# Side-chain swaps in a nanobody against a plant SCP2 domain

The target was an SCP2 domain-containing protein from a land plant, and the binder was a nanobody of 126 residues. The site combined a hydrophobic patch on the target's helices with a neighbouring strand and loop.

Target sequence: MASTSTLKSAALLDQMKLHLASDAGKELSKKINFVYQFNISPKKIGIEEEIFTVDLKKGEVIKGACEGKPDATFSFKDEDFVKVATGKMNPQMAFMRGAMKIKGSLSAAQKFTPDIFPKPSKM

Starting nanobody: QVQLQESGGGLVQPGSSLRLSCAASGFDISDYWMHWVRQAPGKGPEWVSIILTSPSATNYATSVKGRFSISRDNPSKTLYLQMNSLRPEDSAVYYCARGSDEITGSPDDMSEFAYRGQGTQVTVSS

Here is the predicted structure of the unmutated complex.
């Protein structure tokens, strides 16, 4: 099925949705147990953003804002989200470099980990 | 109760090194972002450095990059600032600070600090 989004991140969020449905993903969702919002922009944070909700309390990934207040909101441009999602950039370093912006709970933000994305095979 | 106590300051010559320590009690420093800030006489406070919950996740003010290094030892609840190649403009009272439970800004946003200690004086003079 062809993607209707111009963002590379949309495909990664679809892969995250499948990962979170697995046994390992369900355990991770239970351990984290927060609701995250991702604001992803094509080129510059805050411009023409697409909004995604990762609800780890329900194990759901949807396009759009959550109905309630998320525990943490992360903002990226598309290429930087891809780097974080594929393990090429550590989330904490992304924040320090301004590649990721954070708003919300410190405890929720600290539990954001690349493990919520499916890992490339690594032996 | 949260307490932070800085130590290791002193009077040194330009080019010298000092290591500051910050003893924390009443909380687990591994759960919080930790900062160093400094305040020279007659000036407002200046953010110096941050360390996130990962020890490799650090950043520095431009004025100290390459000369200062932040670290911590979680078992001893101690935060450190290694200061190398000290300059007269580094003279200030140095404070460690614990980050807020709520993030609303960038890593160098001092408005989010909930706690800091009494400070330790660093004086760099020939």
């Amino acid at each position: 099925m062809a993607s209707t989004s111009t963002l590379k991140s949309a495909a990664l969020l679809d892969q995250m949705k499948l990962h979170l449905a697995s046994d390992a993903g369900k355990e991770l969702s239970k351990k984290i147990n927060f609701v995250y919002q991702f604001n992803i922009s094509p080129k510059k944070i805050g411009i023409e953003e697409e909004i995604f909700t990762v609800d780890l309390k329900k194990g759901e990934v949807i396009k759009g804002a959550c109905e309630g207040k998320p525990d943490a909101t992360f903002s990226f441009k598309d290429e930087d989200f891809v780097k974080v999602a594929t393990g090429k950039m550590n989330p904490q370093m992304a924040f320090m470099r301004g590649a990721m912006k954070i708003k919300g709970s410190l405890s929720a933000a600290q539990k954001f980990t690349p493990d919520i994305f499916p890992k490339p095979s690594k032996m | 109760q949260v307490q932070l106590q800085e130590s290791g300051g002193g009077l040194v010559q330009p080019g010298s090194s000092l290591r500051l320590s910050c003893a924390a009690s009443g909380f687990d420093i591994s759960d919080y972002w930790m900062h160093w800030v400094r305040q020279a006489p007659g000036k407002g406070p200046e953010w110096v450095s941050i360390i996130l919950t990962s020890p490799s996740a650090t950043n520095y003010a431009t004025s100290v990059k390459g000369r200062f290094s932040i670290s911590r030892d979680n078992p001893s609840k101690t935060l450190y600032l290694q200061m190398n190649s000290l300059r007269p403009e580094d003279s200030a009272v140095y404070y460690c600070a614990r980050g807020s439970d709520e993030i609303t800004g960038s890593p160098d946003d001092m408005s989010e600090f909930a706690y800091r200690g009494q400070g330790t004086q660093v004086t760099v003079s020939s």

Residues are numbered sequentially along each chain, without an antibody numbering scheme. Of the nanobody's three binding loops, CDR1 initially laid Y32 and W33 against target L106, with W33 also meeting target F95. CDR2 covered target Q92 and M96. CDR3 reached the hydrophobic patch too, and hydrogen-bonded to the backbone of target G104 and L106.

Every structure here was predicted, and each binding outcome was computed from those models, not measured. Each variant was built on, and compared with, the best design so far, called the working design.

1. T58I+F113V was predicted to bind far more tightly than the start. In CDR2, isoleucine replaced a polar threonine but only grazed target M96, as before. In CDR3, neither phenylalanine nor valine at 113 kept a steady contact with the target. The contacts did not explain the gain, and neither swap could be credited alone. Both were carried into the working design.

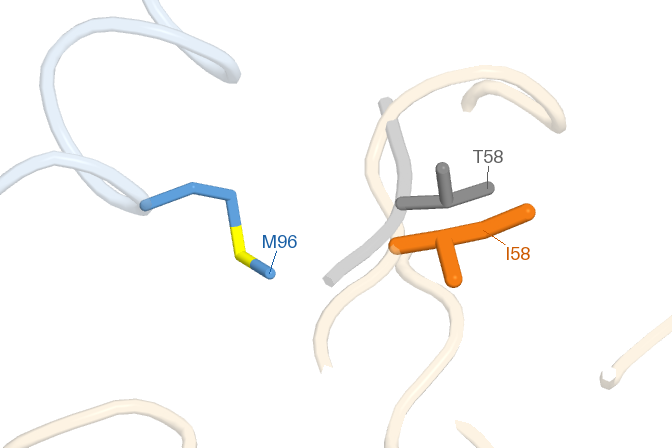
T58I beside target M96, with the old side chain in gray, the new one in orange and the target residue in blue. Here and below, any dashes link polar atoms that lie close in one sampled model; some don't hold up in repeat predictions, and the text doesn't count them.

2. With D28T+S100G+S106P, predicted binding was greatly reduced. D28 in CDR1 had made no lasting contact, while in CDR3, S100 had brushed target L106 and S106 had brushed target F95 and K101. The variant could not be placed confidently on the target. Glycine loosens a backbone and proline restricts it, so CDR3 may have changed shape.

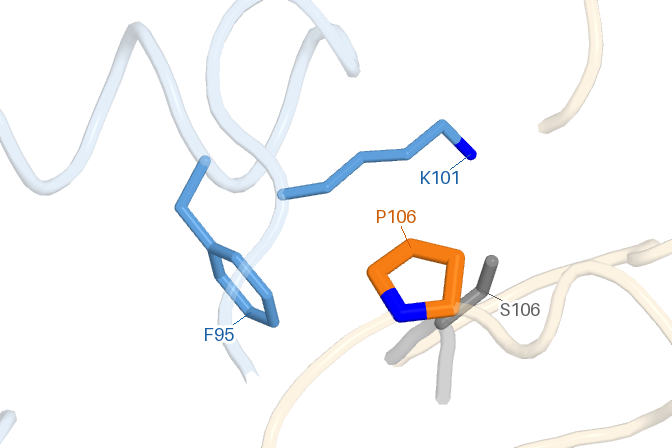
S106P with target F95 and K101.

3. I103Y+S106D, both in CDR3, was predicted to bind much more weakly. I103 had nestled against target I102 and L106 while its backbone hydrogen-bonded to that of target G104. No reliable binding arrangement emerged. Tyrosine may have been too bulky there, or aspartate too polar beside target F95, despite the nearby positive charge of target K101.

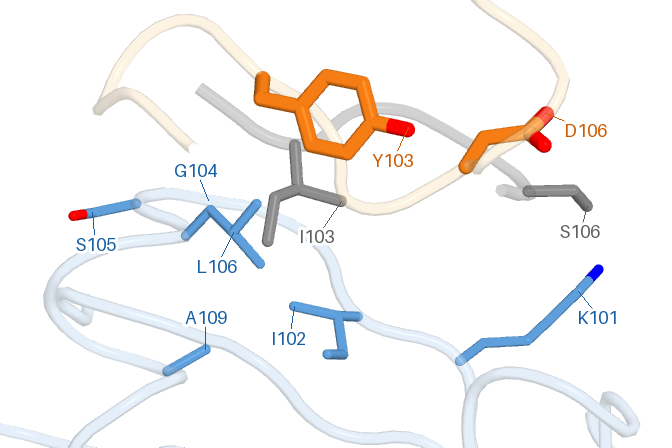
I103Y+S106D with target K101, I102, G104, S105, L106 and A109.

4. I58T+V113L reduced predicted binding. The restored threonine still skimmed target M96, and leucine at 113, like valine, had no steady partner on the target. The contacts offered no explanation, though the result fitted a preference for a nonpolar residue at 58, a small one at 113, or both.

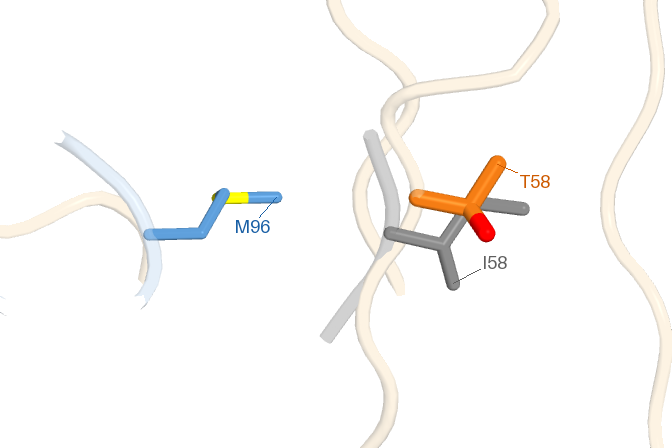
I58T with target M96.

5. For I58T+S106P, predicted binding fell sharply. Both old residues had made only glancing contacts, I58 with target M96 and S106 with target F95 and K101, yet the variant's placement became uncertain. This second steep loss with proline at 106 suggested that CDR3 tolerated it poorly, although I58T may have contributed.

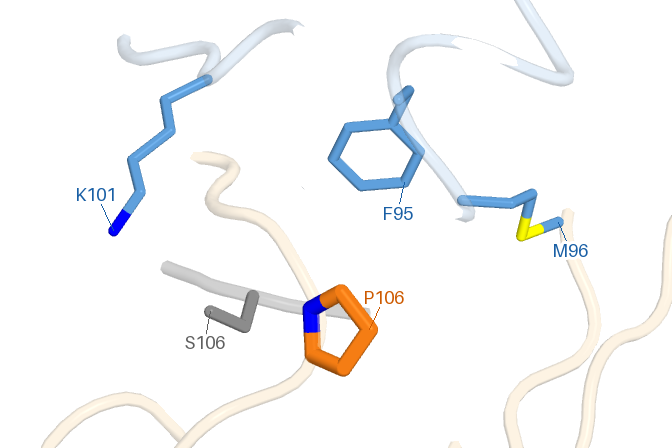
S106P with target F95, M96 and K101.

6. D31E+I58V+D101E left predicted binding essentially unchanged. E31 in CDR1 kept the backbone hydrogen bond to target Q110, and E101 in CDR3 kept the one to target L106. Bonds made by the main chain can plausibly survive a longer side chain. V58 stayed nonpolar and still grazed target M96, while binder T53 lost its packing against target Q110. The swaps were not kept.

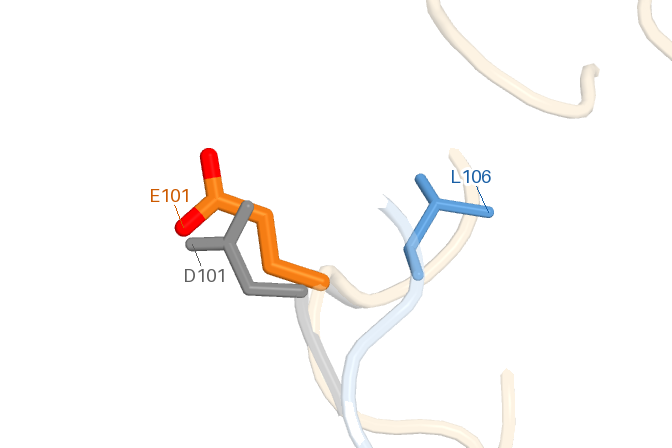
D101E with target L106.

7. Much weaker binding was predicted for L52H+G105V+P107V. L52 in CDR2 had rested against target Q92 and M96. In CDR3, P107 had covered target F95 and M96, and G105 had lightly touched target F95 and I102. With no dependable model of the new complex, the cause stayed open: histidine brought polarity to a greasy surface, and either valine could have distorted the loop.

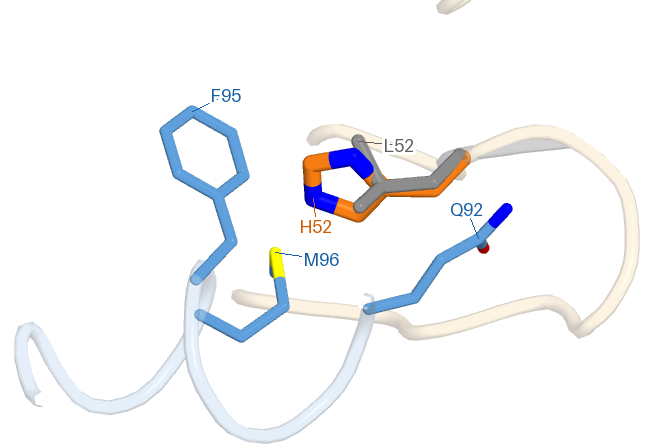
L52H, laid onto the working design's pose, with target Q92, F95 and M96.

8. S100G+E112N, both in CDR3, was predicted to bind about as tightly as the working design. G100 still brushed target L106, and position 112 remained without a steady contact. Elsewhere, binder N59 and G105 gained hydrogen bonds to the backbone of target M96 and I102, respectively, while binder L52 and E102 lost their packing against target Q92 and G104. These shifts may have cancelled out. Neither swap was kept, but S100G now looked an unlikely cause of the loss in variant 2.

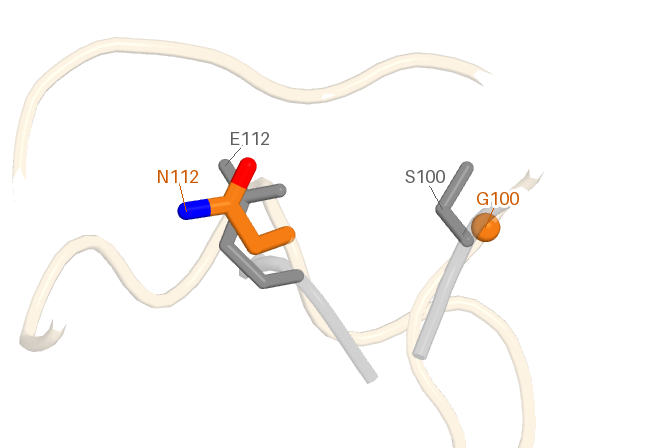
S100G+E112N, with no target residue close enough to be drawn.

9. I50W+S100I+E102L greatly reduced predicted binding. I50 in CDR2 had leaned on target M96, and S100 had lain at the edge of target L106. E102 in CDR3 had formed a salt bridge with target K69 and packed against target G104. No convincing complex was found. Leucine could not supply that charge pairing, and the larger residues at 50 and 100 may have crowded the interface.

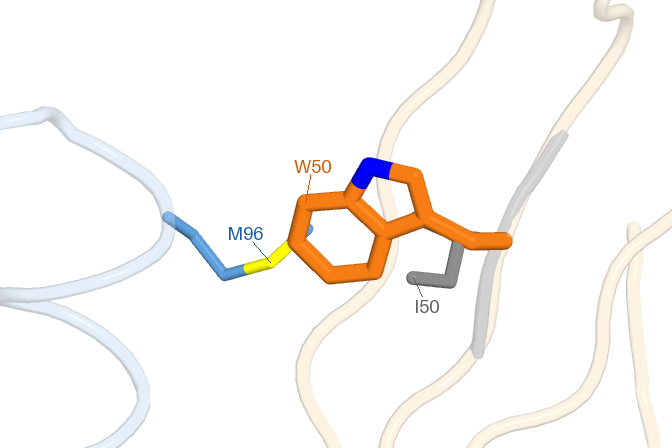
I50W, laid onto the working design's pose, with target M96.

10. D31N+I103L was predicted to bind far more weakly. N31 kept the backbone bond to target Q110. L103 retained the contacts with target I102, G104 and L106 and added packing against target K103, while binder G105 gained a backbone bond to target I102. These contacts did not account for the loss. Isoleucine's branching close to the backbone may have mattered, as may the negative charge at 31.

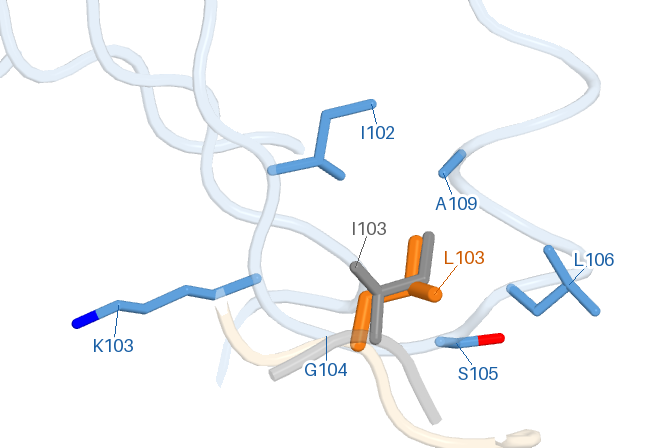
I103L with target I102, K103, G104, S105, L106 and A109.

11. Predicted binding dropped steeply with S54F+G105R. S54 in CDR2 had made a backbone hydrogen bond to target Q92, and G105 had sat just within reach of target F95 and I102. The variant had no trustworthy position on the target. Both swaps put large side chains where small residues had approached the surface, so crowding was a plausible cause.

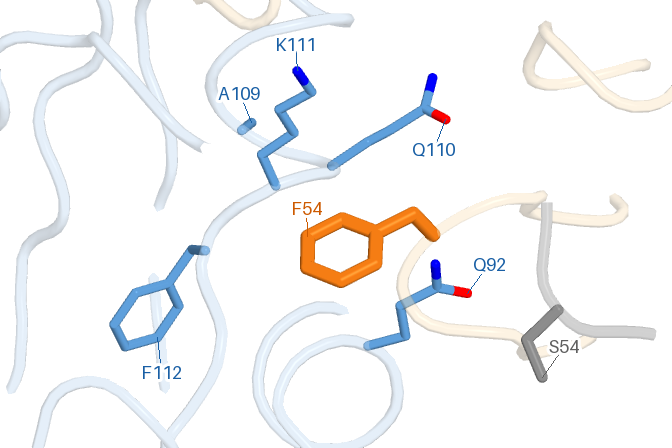
S54F, laid onto the working design's pose, with target Q92, A109, Q110, K111 and F112.

12. T53G+G105P was expected to bind much more weakly, and its placement was unresolved. T53 in CDR2 had hydrogen-bonded to target Q92 and packed against target Q110, and glycine left it no side chain to offer. Proline at 105, near target F95 and I102, may have forbidden a backbone shape that glycine allowed.

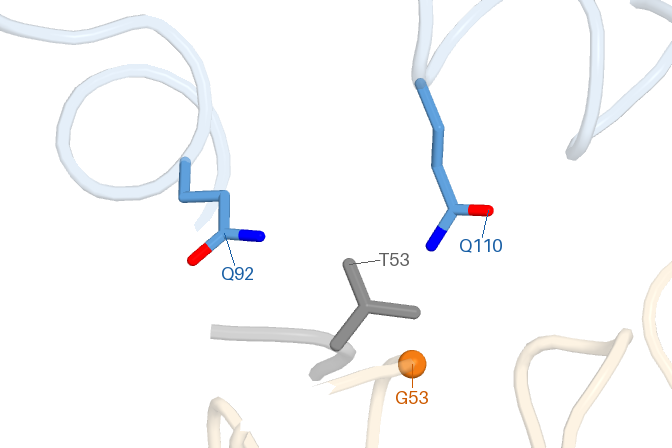
T53G with target Q92 and Q110.

13. W33L+S106E+P107K brought a large reduction in predicted binding. W33 and P107 had both pressed against target F95, also reaching target L106 and M96, respectively, with S106 at the margin. The new contacts could not be modelled reliably. Losing a broad aromatic ring while adding charged residues probably suited this hydrophobic patch poorly.

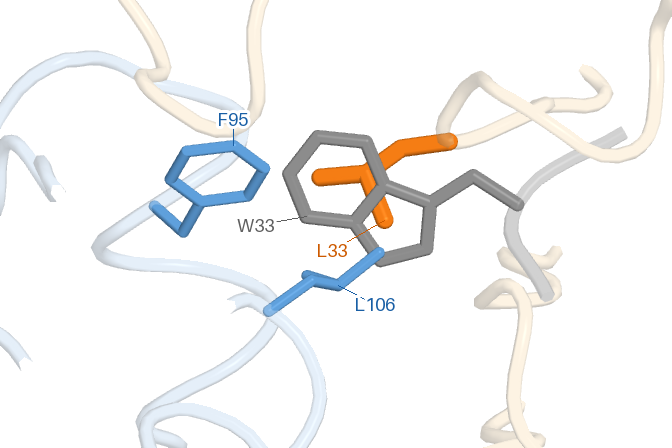
W33L with target F95 and L106.

14. D28T+T104E was predicted to bind more weakly. Position 28 still had no steady contact. In CDR3, T104 had grazed target K103, and glutamate merely brushed target I102 and K103 without forming a salt bridge to the lysine. Binder E102 also lost its packing against target G104, hinting at a shift in the loop.

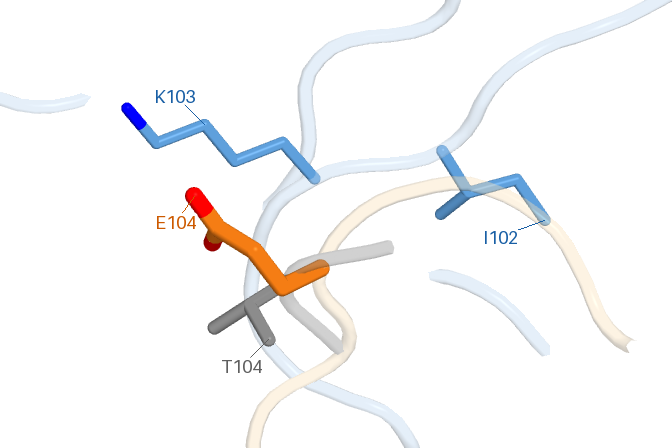
T104E with target I102 and K103.

15. For S100F+I103M+S106R, predicted binding was much reduced, with no clear binding geometry. All three swaps lay in CDR3, where I103 had fitted against target I102 and L106 and the serines had made only light contacts. Flexible methionine may have filled isoleucine's place poorly, or phenylalanine and arginine may have been too large for their positions.

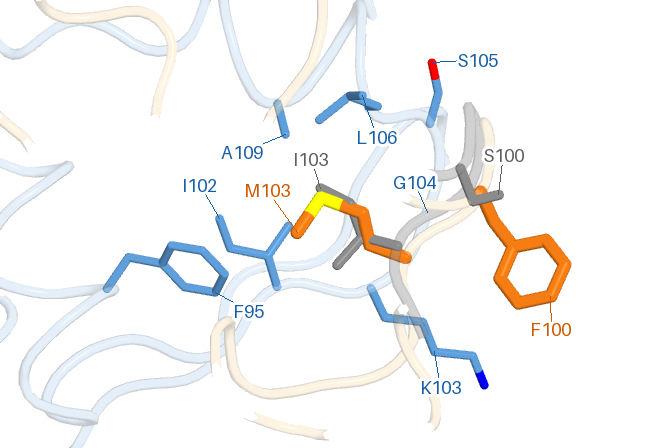
I103M+S100F with target F95, I102, K103, G104, S105, L106 and A109.

16. D28T+S54D+A57I improved predicted binding. In the working design, A57 in CDR2 had scarcely reached target Q92, M93 and M96, whereas isoleucine packed against all three. D54 preserved the backbone bond to target Q92, and T28 made no steady contact. Fuller hydrophobic coverage of the methionines was the likeliest explanation, although A57I was not tested alone. All three swaps joined the working design.

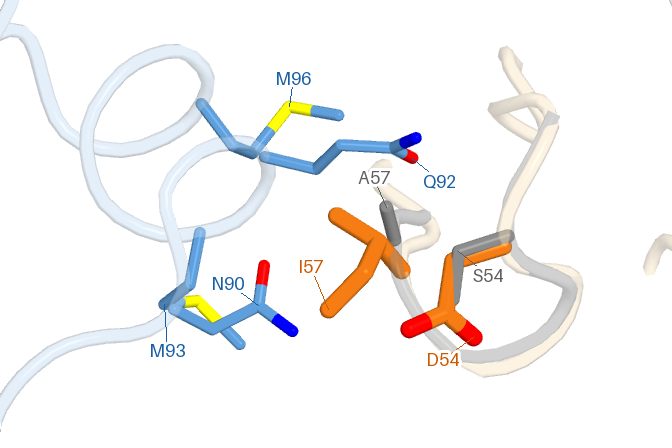
A57I+S54D with target N90, Q92, M93 and M96.

17. Y32T+I58D+I103D was predicted to bind far more weakly than the updated working design. Y32 and I103 had both lain against target L106, I103 had also met target I102, and I58 had skimmed target M96. The variant could not be positioned with confidence. Removing an aromatic ring and putting negative charges beside nonpolar residues probably undermined the hydrophobic contact.

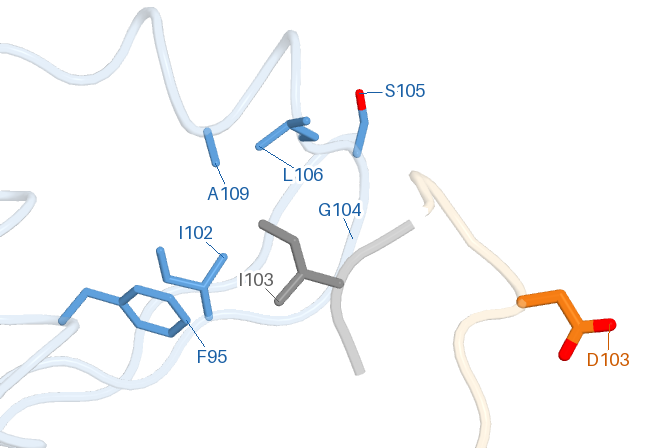
I103D, laid onto the working design's pose, with target F95, I102, G104, S105, L106 and A109.

The best design overall was variant 16, which carried D28T+S54D+A57I+T58I+F113V relative to the start. It was predicted to bind far more tightly than the starting nanobody, and its interface was modelled with moderate confidence.

Final nanobody: QVQLQESGGGLVQPGSSLRLSCAASGFTISDYWMHWVRQAPGKGPEWVSIILTDPSIINYATSVKGRFSISRDNPSKTLYLQMNSLRPEDSAVYYCARGSDEITGSPDDMSEVAYRGQGTQVTVSS

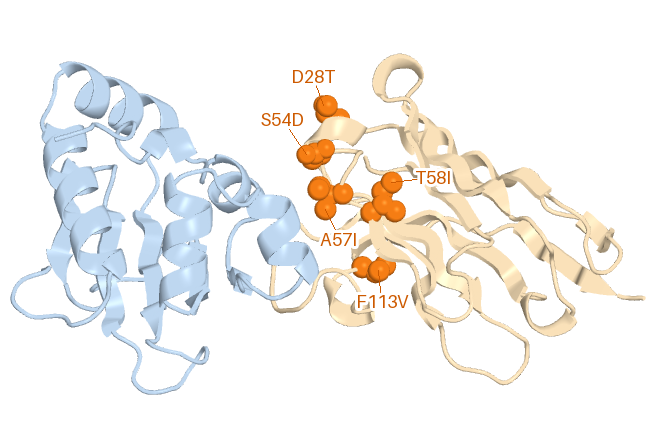
The final complex, with the target in pale blue, the binder in pale orange and the side chains that differ from the start as orange spheres.

The predictions favored a binder that covered target F95, M96 and L106 with well-fitted, largely nonpolar side chains: aromatic Y32 and W33, aliphatic I50, L52 and I103, and proline at 107. Isoleucine at 57 extended that cover to target M93. A nonpolar residue at 58 and valine at 113 were favored together, for reasons the contacts did not reveal.

Around this core, the favored design used T53 to hydrogen-bond with target Q92 and Q110, N59 to rest against target M96, and acidic E102 to pair with target K69. Binder positions 31, 54, 101 and 103 supplied backbone hydrogen bonds, with glutamate tolerated at 31 and 101 and aspartate at 54.

The predictions argued against adding charge over the hydrophobic patch, shrinking the CDR1 aromatics or putting bulk at binder position 100. Every variant that altered the CDR3 stretch from I103 to P107 was predicted to bind more weakly, even one with the conservative I103L. Those swaps always came with others, so individual blame remained uncertain, but the pattern favored leaving that stretch intact and seeking extra packing from CDR2.